# Changing a minibinder against a bacterial MOSC domain-containing protein

The starting design was a 66-residue helical minibinder, set against a bacterial MOSC domain-containing protein by two helices and their neighboring loops. All structures and binding effects described here were predicted by computer rather than measured.

Target sequence: MAFFRSKDSQLGHLLRTLPQTGTLTWIGVRPARLTPLQSLDSVEAVTDQGLAGDHFNGKPGSKRQITLIQAEHIAAVASMLHSPQIDPGLLRRNLVVRGINLLALKDQQFWVGEVLLQTTGLCHPCSRMETNLGPGGYNAMRGHGGLTAQILQGGHLHVGDVVRINL

Starting binder: QEPPVLSDDDYLEMISEALADYDSQFPGEPATVDDVMGLYDQDDEPTEDYQRMRALLKARLAARAQ

Computed backbone of the complex, before any changes:
Amino acid sequence: MAFFRSKDSQLGHLLRTLPQTGTLTWIGVRPARLTPLQSLDSVEAVTDQGLAGDHFNGKPGSKRQITLIQAEHIAAVASMLHSPQIDPGLLRRNLVVRGINLLALKDQQFWVGEVLLQTTGLCHPCSRMETNLGPGGYNAMRGHGGLTAQILQGGHLHVGDVVRINL
Amino acid sequence: QEPPVLSDDDYLEMISEALADYDSQFPGEPATVDDVMGLYDQDDEPTEDYQRMRALLKARLAARAQ
């Protein structure tokens, strides 16, 4: 849960203390409706729009231009579904990030390599997640669905890019 | 496979969660239908489920403005 706090408050200080850095471990785009997400080693992130080649497109002002999920949460969902693994392409998120708490980035700007993102909210699952993951998949994704974001500064994303908060 | 069929009450519960999230992120900023719908992992595909949820959200936002 995110909220605005004075920079002088103790809670504000705690919320902004984020020495963690993460790693971009997977990139996916959906080139057309009803197709699986295709994994990529690199992709152009277009300011105010989204990822090049992705079927989904935003426009200036759109709250959702790119989506992210934490690798640790994919593992948690897999565990709760008693599955050895989940193909990230089934999750309908563009970026998988490991090693940083994405919820700590809520309401913040952050870098993925040279790309600057602004979170805009939780990426909530819809009922299609039950179809993709089987019975219980929707409920397993609640709270583990990652974030939506705007692309403030575009550039080229590469698997292996460092994820860090913009202070 | 077809996704589970949701009732209007189911959509309204989902909408309430998304609006709470939006209000937390953008205090004092009026929500638009497109902004709130963007917080779900739905595509921009105009399925019957998408259109029903969108219509309910639009009505909810109109009621909030009064």

The binder's N-terminal loop lay along the target helix running from S127 to T131. Binder helix 1 faced target K106 and the stretch from T120 to H124, and helix 2 touched target K63 and H124. The acidic loop that followed formed salt bridges with target R30, R33, R92 and R93.

## P3N and D41S

The first mutant changed binder P3, which rested on target S127 and R128, and binder D41, which formed a salt bridge with target R93 and hydrogen bonds with R92, H124 and C126. In the prediction, it looked like a worse binder than the starting design, which was kept.

No reliable pose emerged. Losing the well-connected aspartate beside the target's arginines was a plausible cause, although the two changes were not separated.

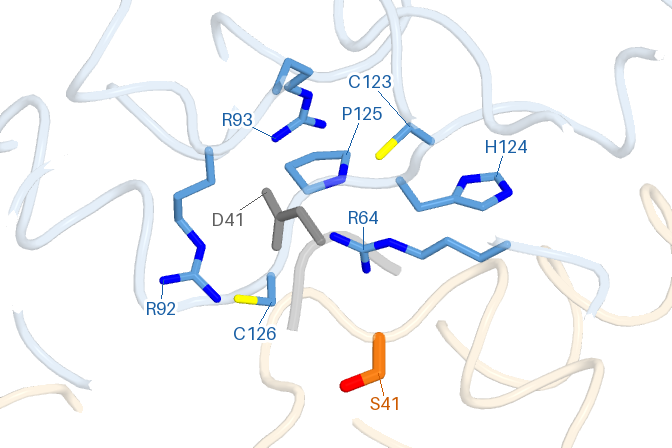
D41S overlaid on the earlier pose near target R92, R93 and H124, with the old side chain gray, the new one orange and target residues blue. In every panel, a dashed line is a polar contact in that particular model; the description keeps to bonds found in a majority of the models.

## Q1N and P3S

Binder Q1 lay against target T131, and binder P3 against target S127 and R128. With Q1N and P3S, the mutant was predicted to bind about as well as the starting design, and was not carried forward.

N1 only grazed target T131 and G134, while S3 hydrogen-bonded to T131. The polar contacts may have offset the lost packing.

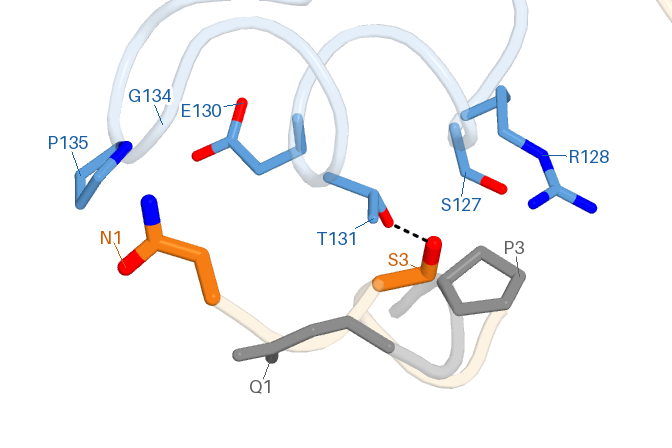
Q1N and P3S beside target S127, R128 and T131.

## D44H

Binder D44, here changed to histidine, had only brushed target R33, H55 and F56. The mutant showed essentially unchanged predicted binding, so the starting design stayed.

H44 made marginal contact with target R33, and binder Q1 came away from target T131. The ring apparently found little to hold.

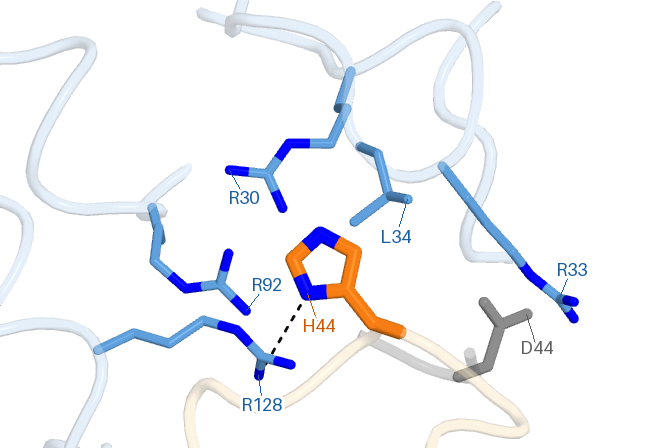
D44H near target R30, R33 and R92, with the old binder overlaid on the new pose.

## D21S and D44E

Binder D21 formed a salt bridge with target K106 and a hydrogen bond to the L122 backbone. It became serine, while the lightly engaged binder D44 became glutamate. For this pair, the computed binding verdict was unfavorable, and both changes were dropped.

The mutant could not be placed with confidence. Serine cannot supply a charge to pair with K106, but the longer side chain at position 44 may also have contributed.

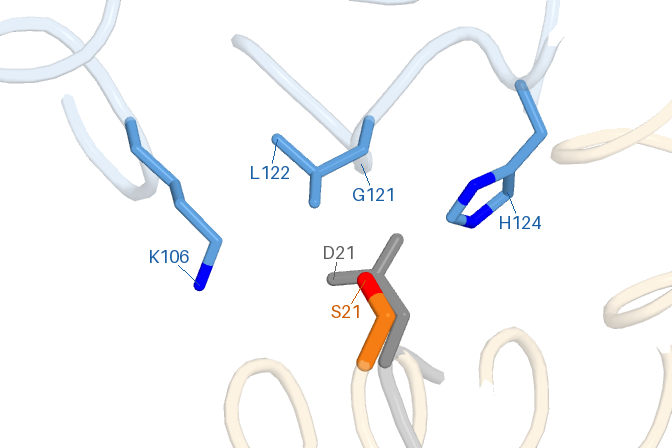
D21S beside target K106, L122 and H124.

## L6R

L6R replaced a binder leucine that sat against target S127. The modelled mutant looked like a weaker binder than the starting design and was set aside.

Its pose was uncertain. One possible reason was that a positive charge near target R128 suited the site less well than a nonpolar side chain.

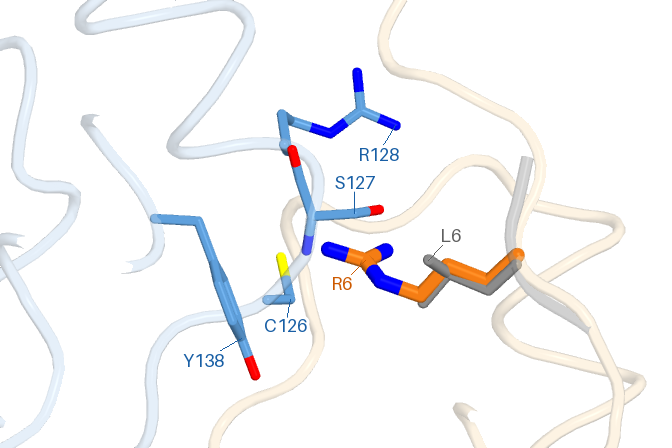
L6R overlaid on the earlier pose near target S127, R128 and Y138.

## D44L

This change put leucine at binder D44, on the fringe of target R33, H55 and F56. The mutant was expected to bind more loosely, so aspartate remained.

There was no dependable pose to explain this. Since histidine had been tolerated, the position may have needed polarity more than negative charge.

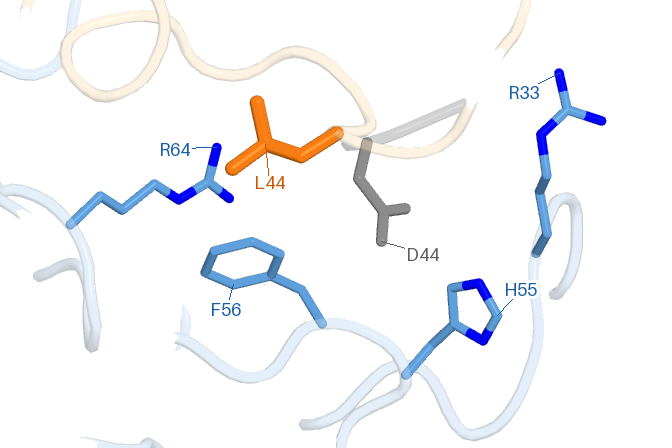
D44L near target R33, H55, F56 and R64.

## M14I

Binder M14, in helix 1, lightly touched target P125, C126 and Y138. The M14I mutant showed reduced predicted binding and was discarded.

Its contacts could not be established. Isoleucine branches close to the backbone and has less reach than methionine, so it may have fitted this spot poorly.

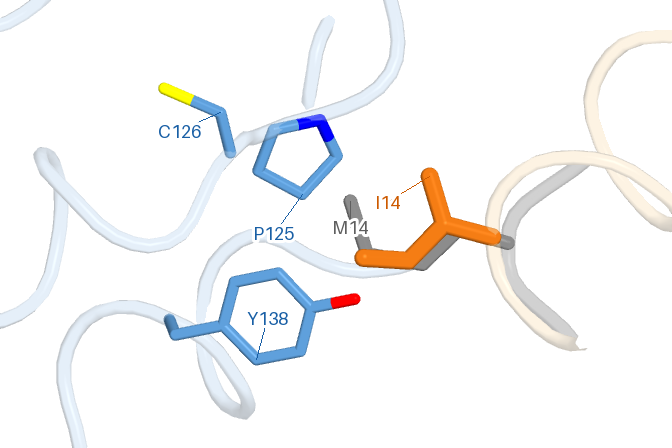
M14I overlaid on the earlier pose beside target P125, C126 and Y138.

## Y22E

Y22E put an acid in binder helix 1, where tyrosine had just reached target K63. The predicted effect on binding was unfavorable, and tyrosine was retained.

No trustworthy pose showed a salt bridge to K63. The tyrosine's slight target contact did not explain the loss, though its ring may have supported the binder's own fold.

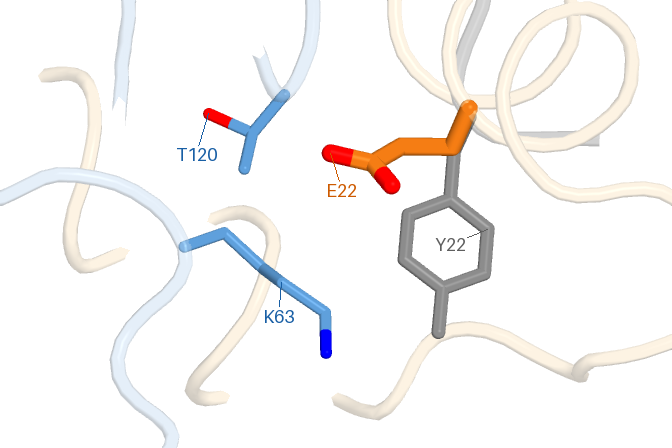
Y22E overlaid on the earlier pose near target K63 and T120.

## M14F

M14F placed an aromatic ring where the binder's methionine skimmed target P125, C126 and Y138. In the model, this looked like a poorer binder than the starting design, which again stayed.

The binding arrangement was unresolved. With both isoleucine and phenylalanine disfavored, methionine's flexible, unbranched shape seemed to matter more than hydrophobicity alone.

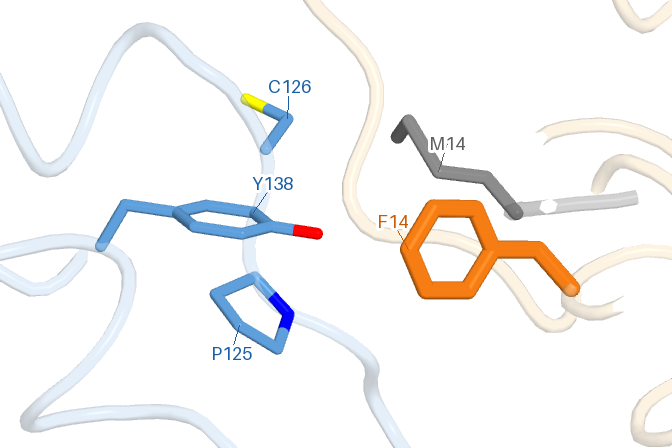
M14F beside target P125, C126 and Y138.

## F26Y

Binder F26, just after helix 1, leaned on target K63 and T120. With tyrosine there, the mutant was predicted to bind much like the starting design, and was not adopted.

Y26 touched the same target residues, suggesting that the extra hydroxyl added little.

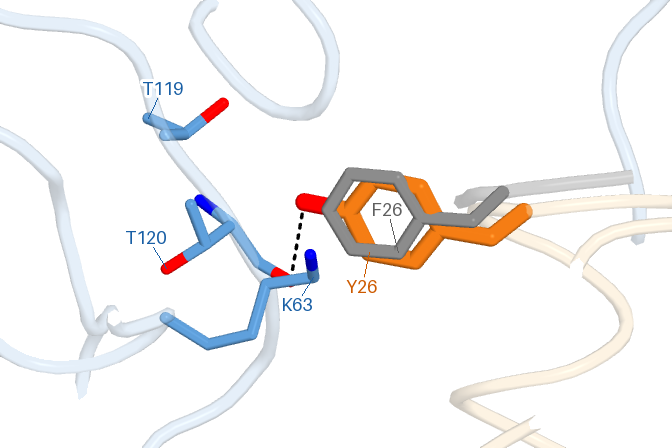
F26Y beside target K63, T119 and T120.

## Q25L and D35W

Binder Q25 hydrogen-bonded to target D107 and touched T120, while binder D35 in helix 2 lay against target K63. The mutant carrying Q25L and D35W showed weaker computed binding, and neither change was kept.

It yielded no convincing pose. Leucine could not keep the glutamine's hydrogen bond, and tryptophan replaced an acid beside a lysine with a bulky ring. Either could have been responsible.

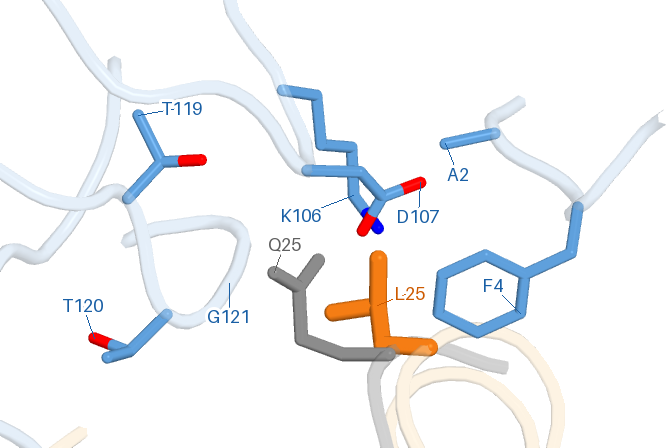
Q25L overlaid on the earlier pose near target K106, D107 and T120.

## Q25W

This mutant changed only binder Q25, the helix 1 partner of target D107 and T120, to tryptophan. The predicted binding verdict was strongly favorable, and it became the best design so far.

W25 nestled against target L103, K106, T120, G121, L122 and L147 and hydrogen-bonded to T119. Binder S24 also gained a hydrogen bond to target K106, and binder L39 shifted from target T148 to G121. The large gain probably came from covering a leucine-rich patch with a broad ring that could also donate a hydrogen bond, two features that leucine lacks.

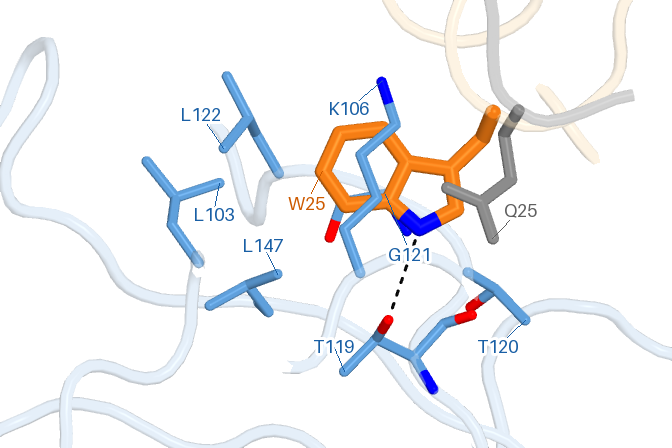
Q25W among target L103, K106, T119, L122 and L147.

## F26H and Y40W

In the Q25W design, binder F26 contacted target K63 and T120, while binder Y40 rested on target H124 and bonded through its backbone to R64. With F26H and Y40W, the modelled mutant looked like a better binder, and both changes were carried forward.

H26 kept the old packing and added a hydrogen bond to the target T120 backbone. W40 lay across target H124 and C126, without the R64 bond. Binder D44 gained a salt bridge to target R92, although binder W25 lost contact with target L103 and its bond to the T119 backbone. Either new ring, or both, could have supplied the improvement.

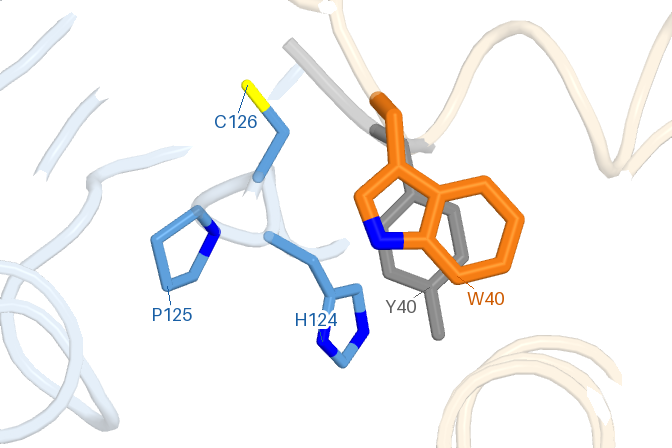
Y40W beside target H124, P125 and C126.

## P3L

Binder P3 still sat on target S127 and R128 when it was changed to leucine. The mutant was expected to bind about as tightly as the best design so far, so proline stayed.

L3 packed only against target R128. Together with the earlier serine result, this suggested a fairly tolerant position.

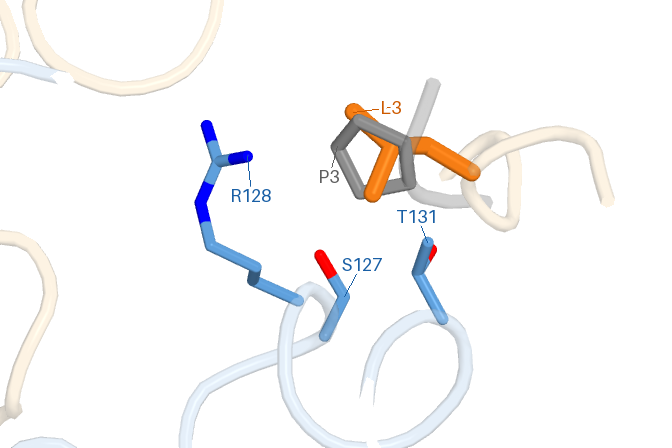
P3L near target S127, R128 and T131.

## E45M

Binder E45 had originally formed a salt bridge with target R33, but by now only grazed L34, C126 and S127. The E45M mutant showed improved predicted binding and became the best design so far.

M45 settled against target C126, and its backbone hydrogen-bonded to R128. Binder M14 also closed onto target C126, binder W25 regained target L103, and binder W40 bonded to the target P125 backbone. An underused charge had apparently given way to a side chain better suited to the fairly nonpolar cysteine.

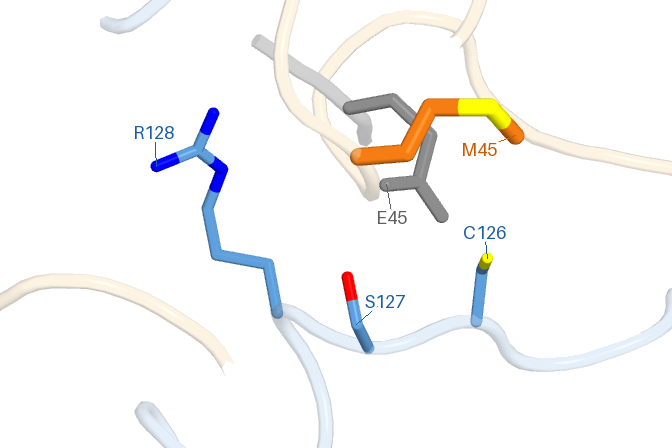
E45M beside target C126, S127 and R128.

## M45D

Next, aspartate replaced binder M45, which had contacted target C126 and R128. The computed verdict on binding was unfavorable, and methionine was kept.

D45 scarcely reached target R33. Binder M14 lost target C126 and binder P3 lost target R128, although binder W40 and D41 gained contacts with target arginines. Both acids had now fared worse than methionine, supporting a preference for nonpolar packing here.

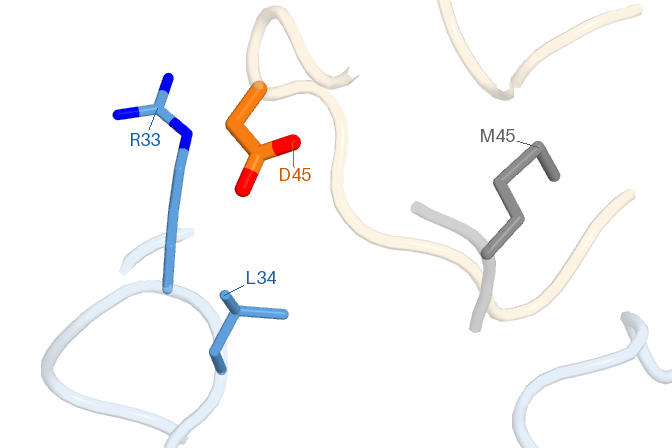
M45D near target R33 and L34, with the old binder overlaid on the new pose.

## A18M and S24T

Both changes fell in binder helix 1, where A18 brushed target H124 and S24 hydrogen-bonded to target K106 through backbone and side chain. In the prediction, the mutant looked like a worse binder than the best design so far, and was dropped.

M18 packed against target H124, but T24 lost the bonds to target K106. Binder W25 also slipped from target L122, and binder M14 from target C126. These losses may have outweighed the added packing, though neither change could be blamed alone.

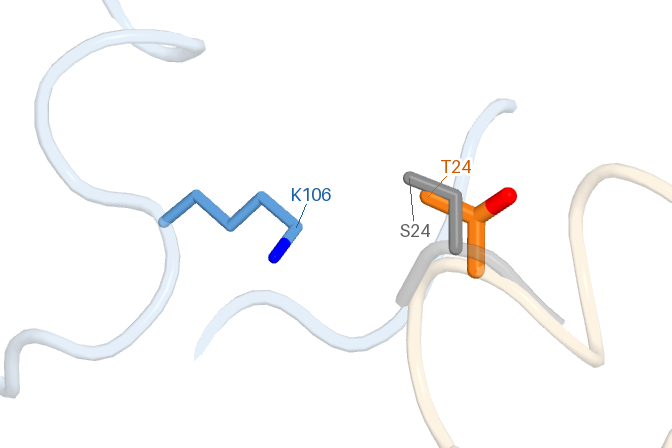
S24T beside target K106.

## W40M

Binder W40 lay on target H124 and hydrogen-bonded to the P125 backbone. With methionine in its place, the mutant was predicted to bind more loosely, so tryptophan stayed.

M40 kept neither contact and instead bonded through its backbone to target R64. Binder M14 moved from target C126 to Y138, and binder D41 changed partners. The site probably favored an aromatic ring, since tyrosine and tryptophan had both packed against target H124.

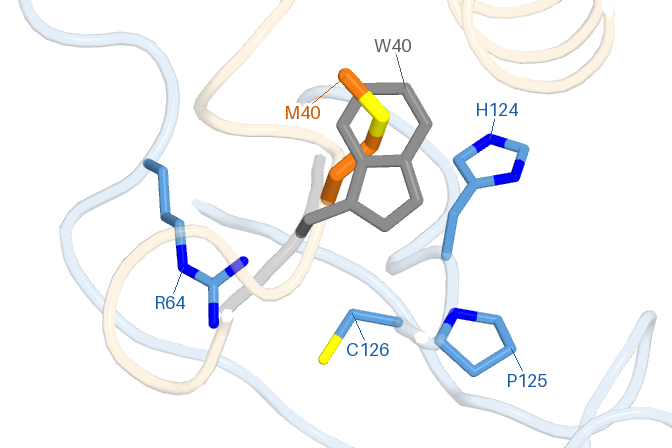
W40M near target R64, H124, P125 and C126.

## The resulting design

The best design overall carried Q25W, F26H, Y40W and E45M. It was predicted to bind far better than the starting design, with a confidently modelled interface.

Final binder: QEPPVLSDDDYLEMISEALADYDSWHPGEPATVDDVMGLWDQDDMPTEDYQRMRALLKARLAARAQ

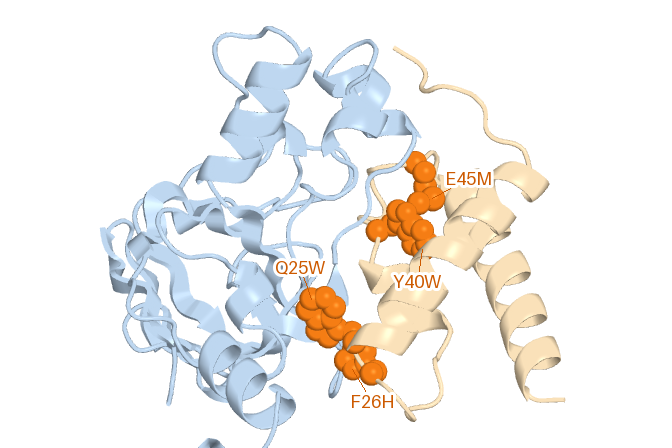
The final complex, with the target pale blue, the binder pale orange and the side chains that differ from the start as orange spheres.

## What this target wants from a binder

The predictions most clearly favored tryptophan at binder position 25, covering target L103, L122 and L147. Beside it, a ring at binder position 26 suited target K63 and T120, with histidine adding a hydrogen bond, though its benefit was never isolated. A second patch, target H124 to C126, favored an aromatic residue at binder position 40 and flexible methionines at 14 and 45.

Polar contacts surrounded these patches in the final model. Binder D41, D43 and D44 engaged the target's arginine cluster of R30, R33, R64 and R92. Binder E29 and D35 paired with target K63, while binder D21 and S24 hydrogen-bonded to target H124 and K106, respectively.

The predictions argued against arginine at binder position 6, isoleucine or phenylalanine at 14, glutamate at 22, methionine at 40, leucine at 44 and acids at 45. More tentatively, they favored keeping binder D21, S24, D35 and D41, which were changed only in double mutants. The changes tried at binder positions 1 and 3 offered no predicted gain.